Side-chain swaps in a nanobody against a Ruminococcus DUF6673 protein

A helical surface that mixes carboxylates with aromatic and aliphatic side chains poses an awkward chemical problem: a binder has to cover the greasy parts without stripping water from charges it cannot pair. The site considered here, on a DUF6673 domain-containing protein from Ruminococcus, is such a surface.

The target sequence, possibly one domain of the protein: MSQKKWQINGKEFELDLTDADAVERYENAFEDMTDAEKLIPKDGKASERIRACCSLFEKLFDTIFGEGTSEQIFEGVPTSISAYEEIYLSFLDFAQAQFEADAKQRSARLAKYTPNRKQRRAKKK

The starting nanobody (VHH): QLQLVESGGGLVQPGGSLRLSCEASGFTSIGPVTGWYRQAPGKQRELVAFITNRGSTDYADSVKGRFTISRDNAKNTVYLQMNSLRPEDTAIYYCAKGWGLGGGYDRLKVAYWGKGTPVTVSS

Modelled complex:
């Protein structure tokens, strides 16, 4: 059974990426972040770009976990692109591990329905 | 379980065109962004372009206006149309699937790489 709880900075947040509604929020969050990133000016004050970039991660997590969740995730975290990126990468590792564990379990559960000798010979050729 | 298979590379003259294909086998929501990277000899891999499931795209400045990324969801395939090719475009081109990093970085967190397809632009 895959891990459904993302643990970060002593807190836990539940997400089940086998659930259609959760996957939909996940997919929409990343699409929205990609679109919003295009609107961040490449020039101008570095401090404003940093705040805008950190806001992308806040909106991502609020979309995935619910409004207000980013305040809990980033509690006590300085508005630093490096600090926010580390938390974001931790979430991506969690999501990847969950997906891979669930895919492996599904494949193992369904293995008995795979054609046996004929399929093995074709693969080995 | 997810495999990415590139095709379409080859030898082409300067000013020519190639279309690269990346076919994904298997279903995955985990890496919602598909991109093309390239690596010239002795250089680091660099992101060339990416596309999301909704069709939102972005390009490296060096290829903007010459390369077009597109997708065919029915075939689970992403294409890179490369026009007006230059010797500087010579590289091994890799399909990648993963996530955007946010914050204006010119790269992805890559979950899955293809094996690459070589492109040579030479007289």
């Amino acid at each position: 059974m895959s891990q459904k709880k993302w643990q970060i900075n002593g807190k836990e947040f539940e997400l089940d990426l086998t659930d259609a509604d959760a996957v939909e929020r996940y997919e929409n969050a990343f699409e929205d972040m990609t679109d919003a990133e295009k609107l961040i000016p490449k020039d101008g004050k570095a401090s404003e770009r940093i705040r805008a970039c950190c806001s992308l991660f806040e909106k991502l997590f609020d979309t995935i976990f619910g409004e207000g969740t980013s305040e809990q995730i980033f509690e006590g975290v300085p508005t630093s692109i490096s600090a926010y990126e580390e938390i974001y990468l931790s979430f991506l590792d969690f999501a990847q591990a969950q997906f891979e564990a669930d895919a492996k379990q599904r494949s193992a559960r369904l293995a008995k329905y795979t054609p046996n000798r004929k399929q093995r010979r074709a693969k080995k050729k | 379980q997810l495999q990415l298979v590139e095709s379409g590379g080859g030898l082409v003259q300067p000013g020519g065109s190639l279309r690269l294909s990346c076919e994904a086998s298997g279903f995955t929501s985990i890496g919602p962004v598909t991109g093309w990277y390239r690596q010239a000899p002795g250089k680091q891999r660099e992101l060339v372009a990416f596309i999301t499931n909704r069709g939102s795209t972005d390009y490296a400045d060096s290829v903007k206006g010459r390369f077009t990324i597109s997708r065919d969801n029915a075939k689970n395939t992403v294409y890179l149309q490369m026009n007006s090719l230059r010797p500087e475009d010579t590289a091994i081109y890799y399909c990648a699937k993963g996530w955007g990093l946010g914050g204006g970085y010119d790269r992805l967190k890559v979950a899955y790489w293809g094996k690459g397809t070589p492109v040579t632009v030479s007289s």

All structures and binding effects here were predicted by a model, and none is an experimental finding. Numbering runs sequentially along each chain rather than by an antibody scheme. Every swap was made in the binder, and each step was compared with the parent sequence, meaning the best design up to that point.

Step 1 combined S29F in CDR1 with Y105I in CDR3. S29 had hydrogen-bonded to target E27, and Y105 had leaned on target E85 and hydrogen-bonded to it. The variant underperformed badly in silico. The nanobody docked differently, with F29 against target E85 and Y88 and I105 lacking a stable partner. The new aromatic ring may have favored another patch, though either swap could have contributed.

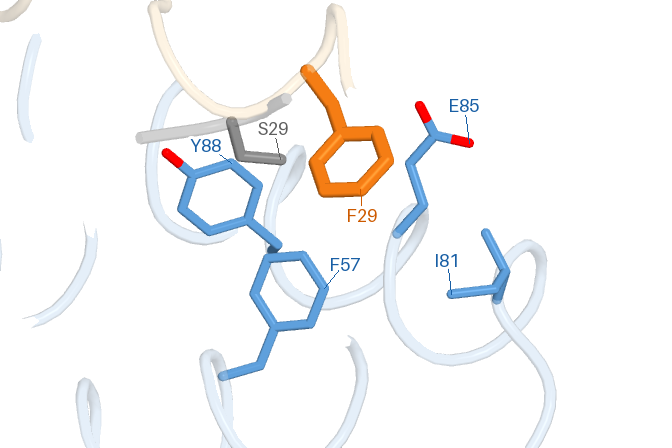
S29F near target F57, I81, E85 and Y88, with the parent overlaid on the new pose (old side chain gray, new orange, target residues blue). The close-ups each come from a single predicted structure, whose polar contacts are dashed; the text counts only contacts that most of the models share.

Step 2 paired I30T in CDR1 with A111S in CDR3. I30 had rested on target Q96 and F99 while its backbone bonded to target Y26, and A111 had grazed target Q96. In silico, this pair underperformed by a wide margin. T30 kept only the F99 contact, although S111 now met Q96 and binder W99 gained packing against Y26. Threonine was plausibly too small and polar to replace isoleucine there.

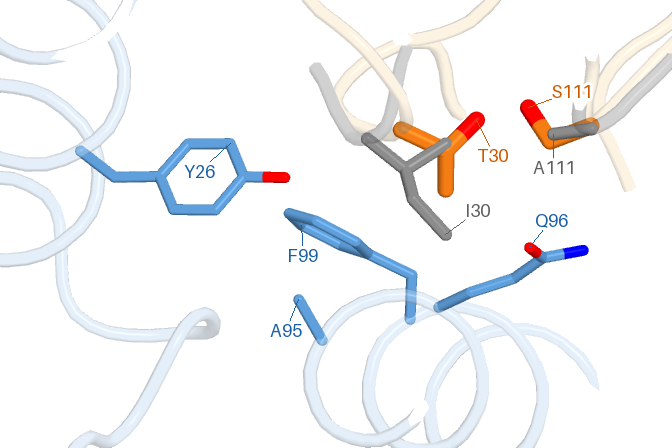
I30T and A111S beside target Y26, A95, Q96 and F99.

Step 3 made L101Y and A111G, both in CDR3. L101 had brushed target F57, E85, Y88 and L89, and A111 had only just reached target Q96. The design underperformed in silico. Y101 settled against E85 and L89 and the G111 backbone bonded to Q96, but binder K109 lost its salt bridge to target D93. That loss, or a floppier loop, may have outweighed the gains.

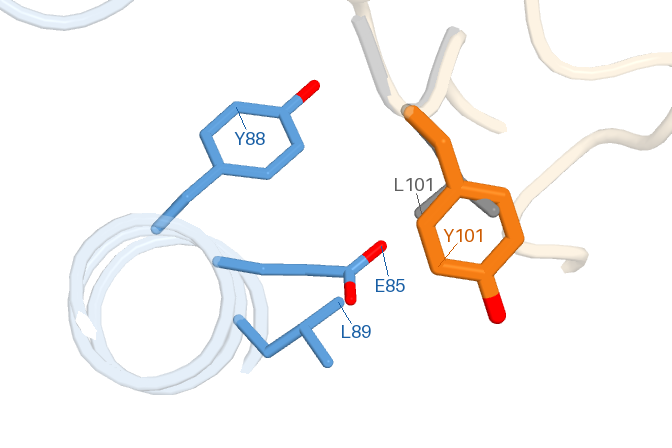
L101Y with target E85, Y88 and L89.

Step 4 was T57A in CDR2, where the threonine backbone had hydrogen-bonded to target K38. It performed on a par with the parent sequence in silico and was not kept. Alanine made the same bond, probably because a main-chain interaction asks little of the side chain. Binder F50 came away from target T34 at no evident cost.

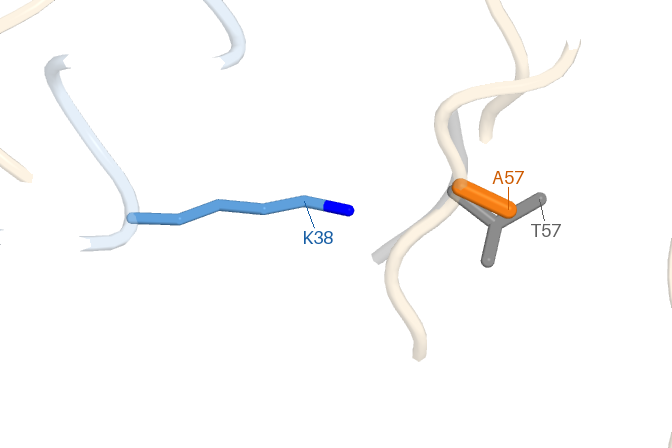
T57A next to target K38.

Step 5 joined T52K in CDR2 to K109F in CDR3. T52 had hydrogen-bonded to target E31 and touched target T34, while K109 had lain across target L89 and L92 and paired with target D93. The result was severe underperformance in silico. No reliable binding arrangement emerged, so contacts could not explain it or single out either swap.

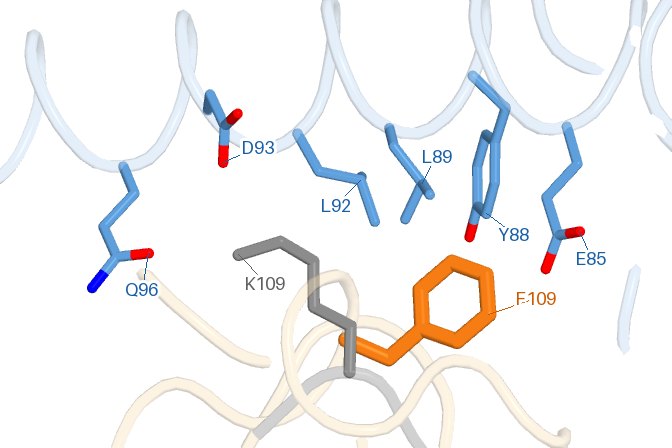
K109F placed on the parent's pose, near target E85, Y88, L89, L92, D93 and Q96.

Step 6 introduced S56D in CDR2 and G104N in CDR3. S56 had hydrogen-bonded to target D35 and K38, and the G104 backbone to target E37. This variant underperformed in silico. D56 formed a salt bridge with K38 but sat close to the negative D35, and N104 scarcely reached E37. Binder T52 and N53 lost their bonds to target E31, which now paired with binder R54. Repulsion between carboxylates may have disturbed CDR2, on top of the lost CDR3 bond.

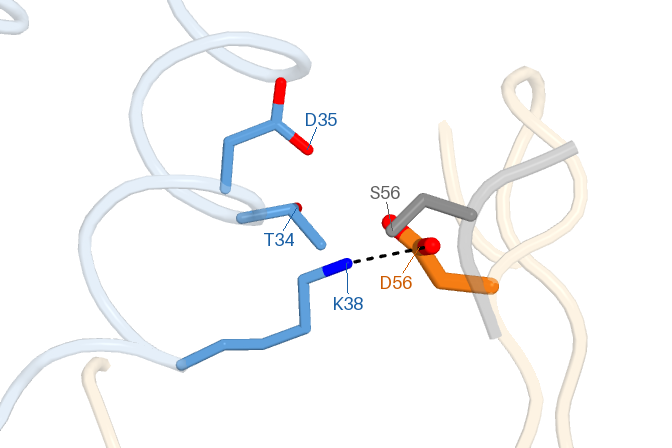
S56D among target T34, D35 and K38.

Step 7 tested N53F in CDR2 with G102H in CDR3. The N53 backbone had bonded to target E31, and G102 had skimmed target E37, L56 and F57. Together they underperformed heavily in silico. The binder shifted, putting F53 on target L92 and D93, leaving H102 without a lasting contact and breaking hydrogen bonds to target E37 and K38. One or both rings were perhaps hard to fit in the original arrangement.

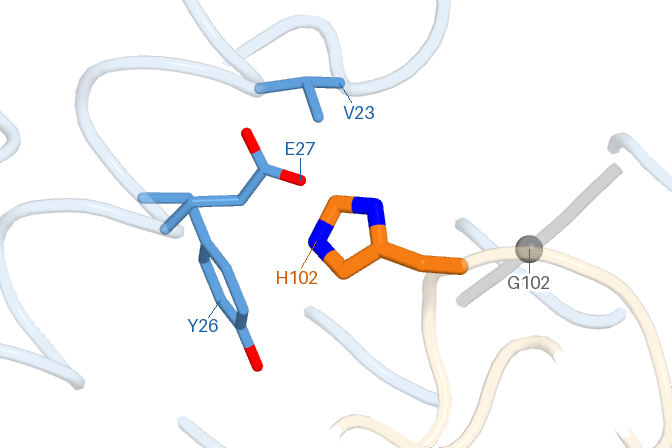
G102H with target V23, Y26 and E27, the parent overlaid on the new pose.

Step 8 was R54Y alone. This CDR2 arginine had formed salt bridges with target D32 and D35, hydrogen-bonded to target N28, and held target E31 through packing and a backbone bond. In silico, tyrosine greatly underperformed it. The complex could not be placed with confidence, likely because a rigid, neutral ring cannot replace a long cation among acidic residues.

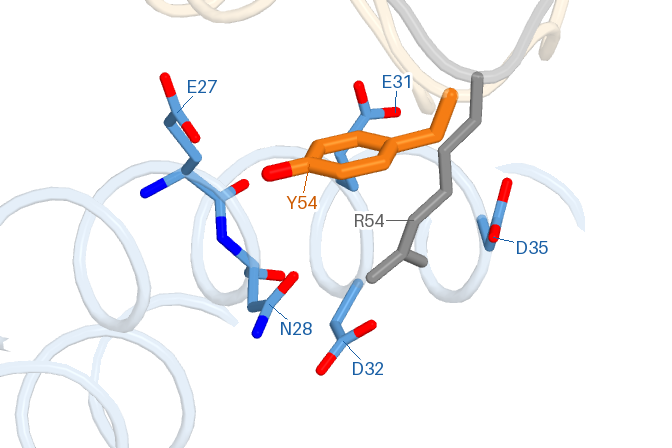
R54Y placed on the parent's pose, near target E27, N28, E31, D32 and D35.

Step 9 combined F27L in CDR1 with Y105N in CDR3. F27 had made only glancing contact with target F99, whereas Y105 had packed and hydrogen-bonded against target E85. The pair outperformed the starting design in silico and became the parent sequence. L27 nestled against target F99 and A103, while N105 only grazed target E37 and E85. Binder F50 let go of target T34, and binder S56 of target D35. Leucine may have fitted that hydrophobic spot better, but neither swap was tested alone.

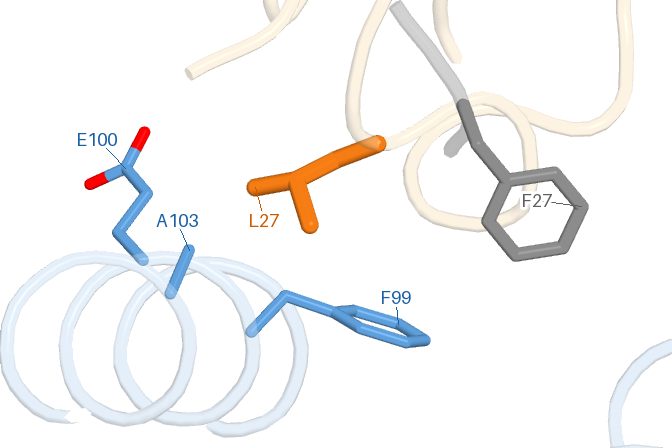
F27L beside target F99, E100 and A103.

Step 10 made L27V and, in CDR3, Y112N. L27 had covered target F99 and A103, and Y112 had hydrogen-bonded to target E100. Performance in silico was essentially unchanged, and the parent sequence stayed. The shorter V27 reached only F99, N112 had no consistent partner, and binder S56 regained its bond to target D35. The lost contacts were presumably minor or offset by that bond.

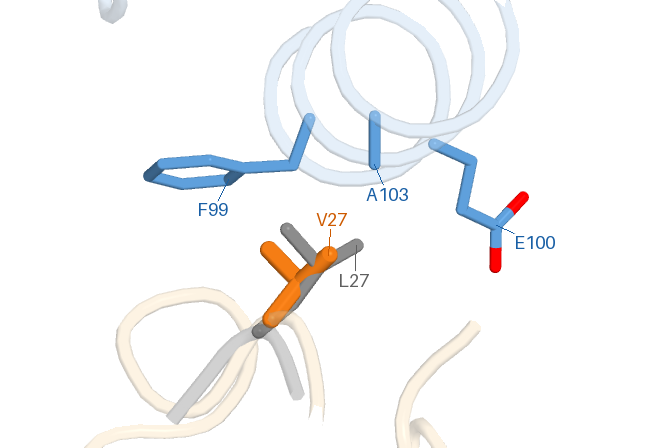
L27V beside target F99, E100 and A103.

Step 11 put T52L and R54K into CDR2. T52 had engaged target E31 and T34, and R54 had engaged target E31, D32 and D35. The variant underperformed sharply in silico. It bound in another orientation, with L52 on target Q96 and K54 against target D93. Leucine lacks a hydroxyl and lysine lacks arginine's broad hydrogen-bonding head, so either could have released the loop despite the conserved charge.

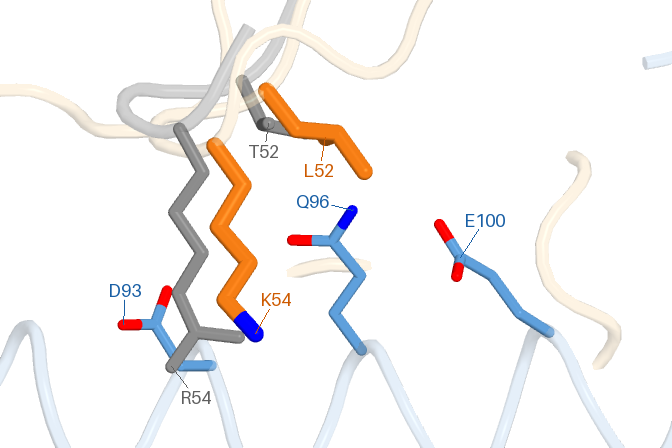
R54K and T52L with target D93, Q96 and E100, the parent overlaid on the new pose.

Step 12 coupled L27F with N53L. L27 had sat on target F99 and A103, and the N53 backbone had bonded to target E31. In silico, the combination underperformed by a long way. The binder relocated, with F27 on target C53 and I81 and L53 on target L92. F27 had been compatible with the original pose, which casts suspicion on a hydrophobic residue at binder position 53, as in step 7, without proving it.

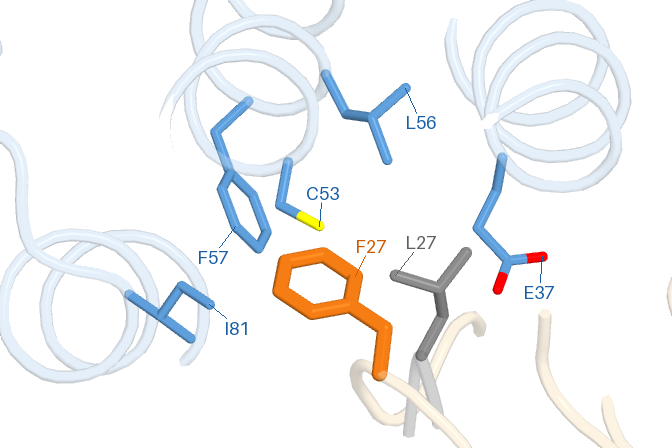
L27F with target E37, C53, L56, F57 and I81, the parent overlaid on the new pose.

Step 13 tried I30L in CDR1 with G103E in CDR3. I30 had contacted target Y26, Q96, F99 and E100, while G103 had lightly touched target E37, C53 and L56. This design underperformed drastically in silico and gave no trustworthy pose. A glutamate near E37 could have been repelled, or leucine's different branching could have fitted poorly, but both ideas are conjecture.

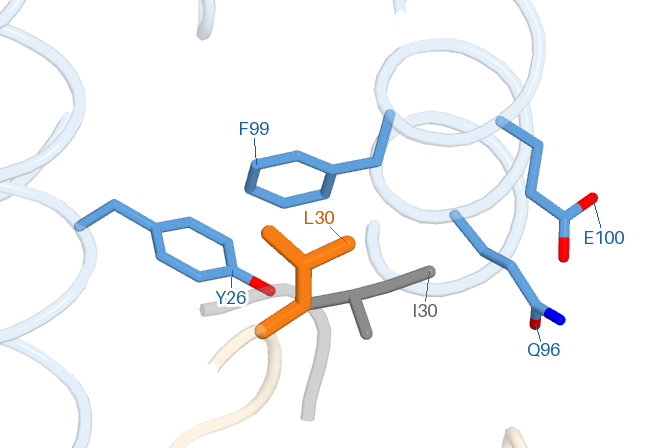
I30L placed on the parent's pose, near target Y26, Q96, F99 and E100.

Step 14 brought together P32I in CDR1 and G104S in CDR3. P32 had pressed against target F30, and the G104 backbone had bonded to target E37. The swaps underperformed in silico. In a changed pose, I32 touched target F30 and L92, while S104 held nothing steadily. Proline and glycine both have unusual backbone preferences, so replacing them may have reshaped the loops.

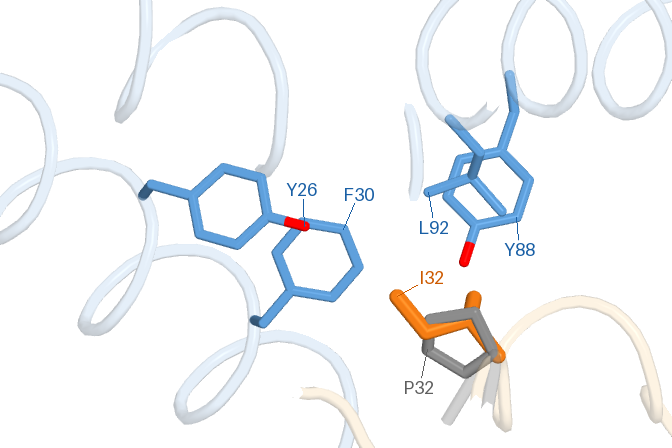
P32I with target Y26, F30, Y88 and L92, the parent overlaid on the new pose.

Step 15 was G102P, at a CDR3 glycine that had just brushed target E37. Proline outperformed glycine in silico and was carried forward. Its ring packed against target M33, E37, L56 and F57, and neighboring binder L101 settled onto target Y88, although binder G104 lost its backbone bond to E37. Proline probably filled a largely hydrophobic recess while stiffening a glycine-rich loop.

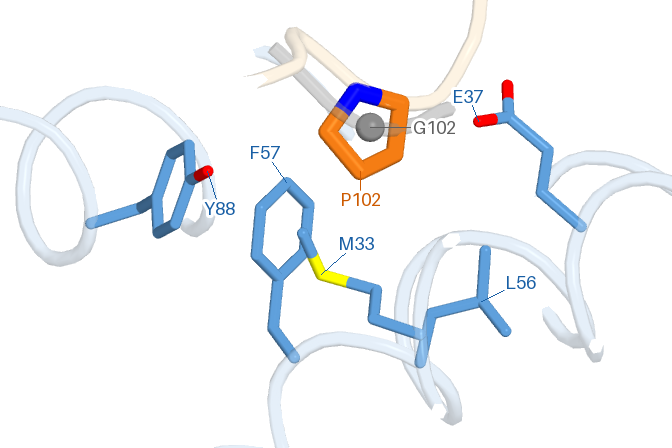
G102P among target M33, E37, L56, F57 and Y88.

Step 16 combined I30V with P102L. I30 had packed against target Q96, F99 and E100, and P102 against target M33, E37, L56 and F57. Relative to the new parent sequence, it underperformed in silico. The pose shifted, and V30 lost E100 while keeping its backbone bond to target Y26. L102 reached target C53 but gave up M33 and L56. Both swaps stayed hydrophobic, suggesting that shape mattered at one or both positions.

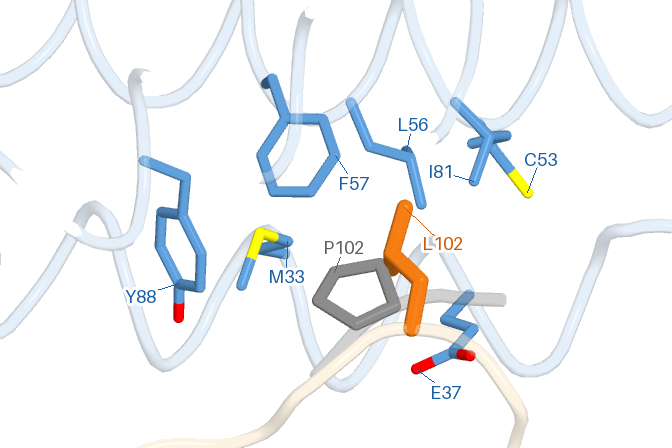
P102L among target M33, E37, C53, L56, F57, I81 and Y88.

Step 17 made R54T and S56R in CDR2. R54 had engaged target N28, E31, D32 and D35, and S56 had hydrogen-bonded to target K38. The variant underperformed severely in silico. It docked differently, with T54 on target L89 and R56 in a salt bridge with target D93. An arginine further along the loop apparently could not stand in for R54, perhaps because it would have faced the positive K38.

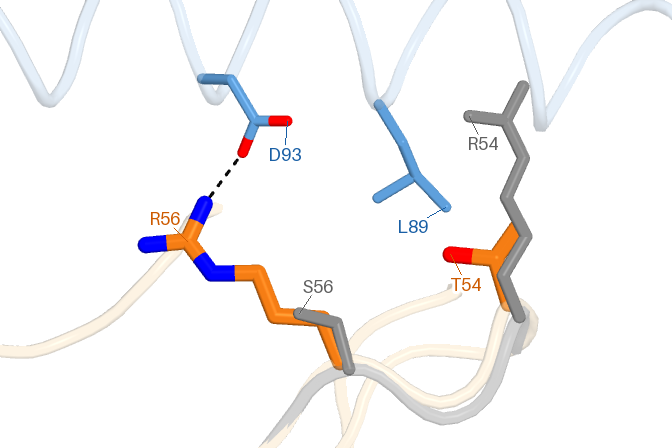
R54T and S56R with target L89 and D93, the parent overlaid on the new pose.

Step 18 paired G103S with Y112N in CDR3. G103 had skimmed target E37 and C53, and Y112 had bonded to target E100. In silico, the design greatly underperformed the parent sequence. The binder slid, S103 grazed target I81, N112 found no regular partner, and binder R54 lost its bond to target N28. Y112N had been tolerated in step 10, so the loop may have needed glycine next to P102, although the backgrounds differed.

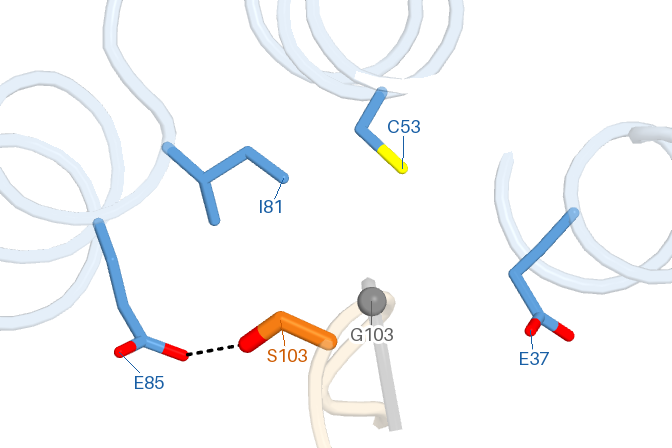
G103S with target E37, C53, I81 and E85.

The best design overall came from step 15. It carried F27L, G102P and Y105N, far outperformed the starting nanobody in silico, and had a confidently predicted interface.

Its sequence: QLQLVESGGGLVQPGGSLRLSCEASGLTSIGPVTGWYRQAPGKQRELVAFITNRGSTDYADSVKGRFTISRDNAKNTVYLQMNSLRPEDTAIYYCAKGWGLPGGNDRLKVAYWGKGTPVTVSS

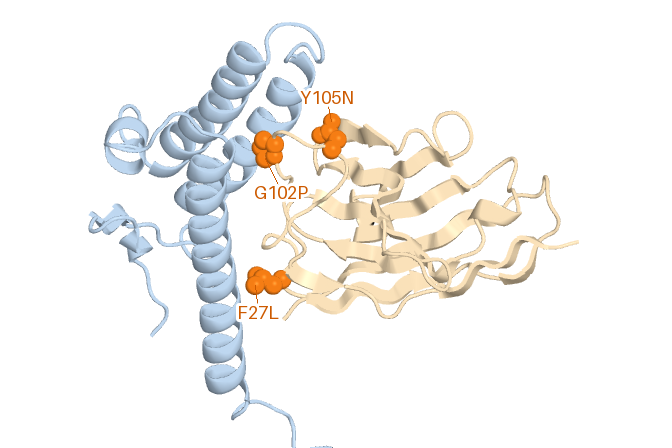
The whole final complex, target pale blue and binder pale orange, with side chains that differ from the start as orange spheres.

The predictions favored a polar CDR2 against the target's acidic helix. That meant arginine at binder position 54 facing target D32 and D35, with small polar T52, N53 and S56 along target E31, T34 and K38. Binder position 57 worked through its backbone and tolerated alanine.

Elsewhere they favored closely fitted hydrophobic side chains: binder L27 and I30 around target F99, binder P32 on target F30, and binder P102 against target M33, L56 and F57, the only gain traced to a single swap. Binder W99, against target Y26, F30, L92 and Q96, looked central but was never varied. Binder G100 and L101 held target Y88, and binder K109 lay over target L89 and L92, while tyrosine at binder position 105 was dispensable.

With the caution that most swaps came in pairs, the predictions argued against replacing binder R54, putting large hydrophobic groups at binder positions 29, 52 or 53, placing acids beside target D35 or E37, and adding side chains to binder G103 or G104.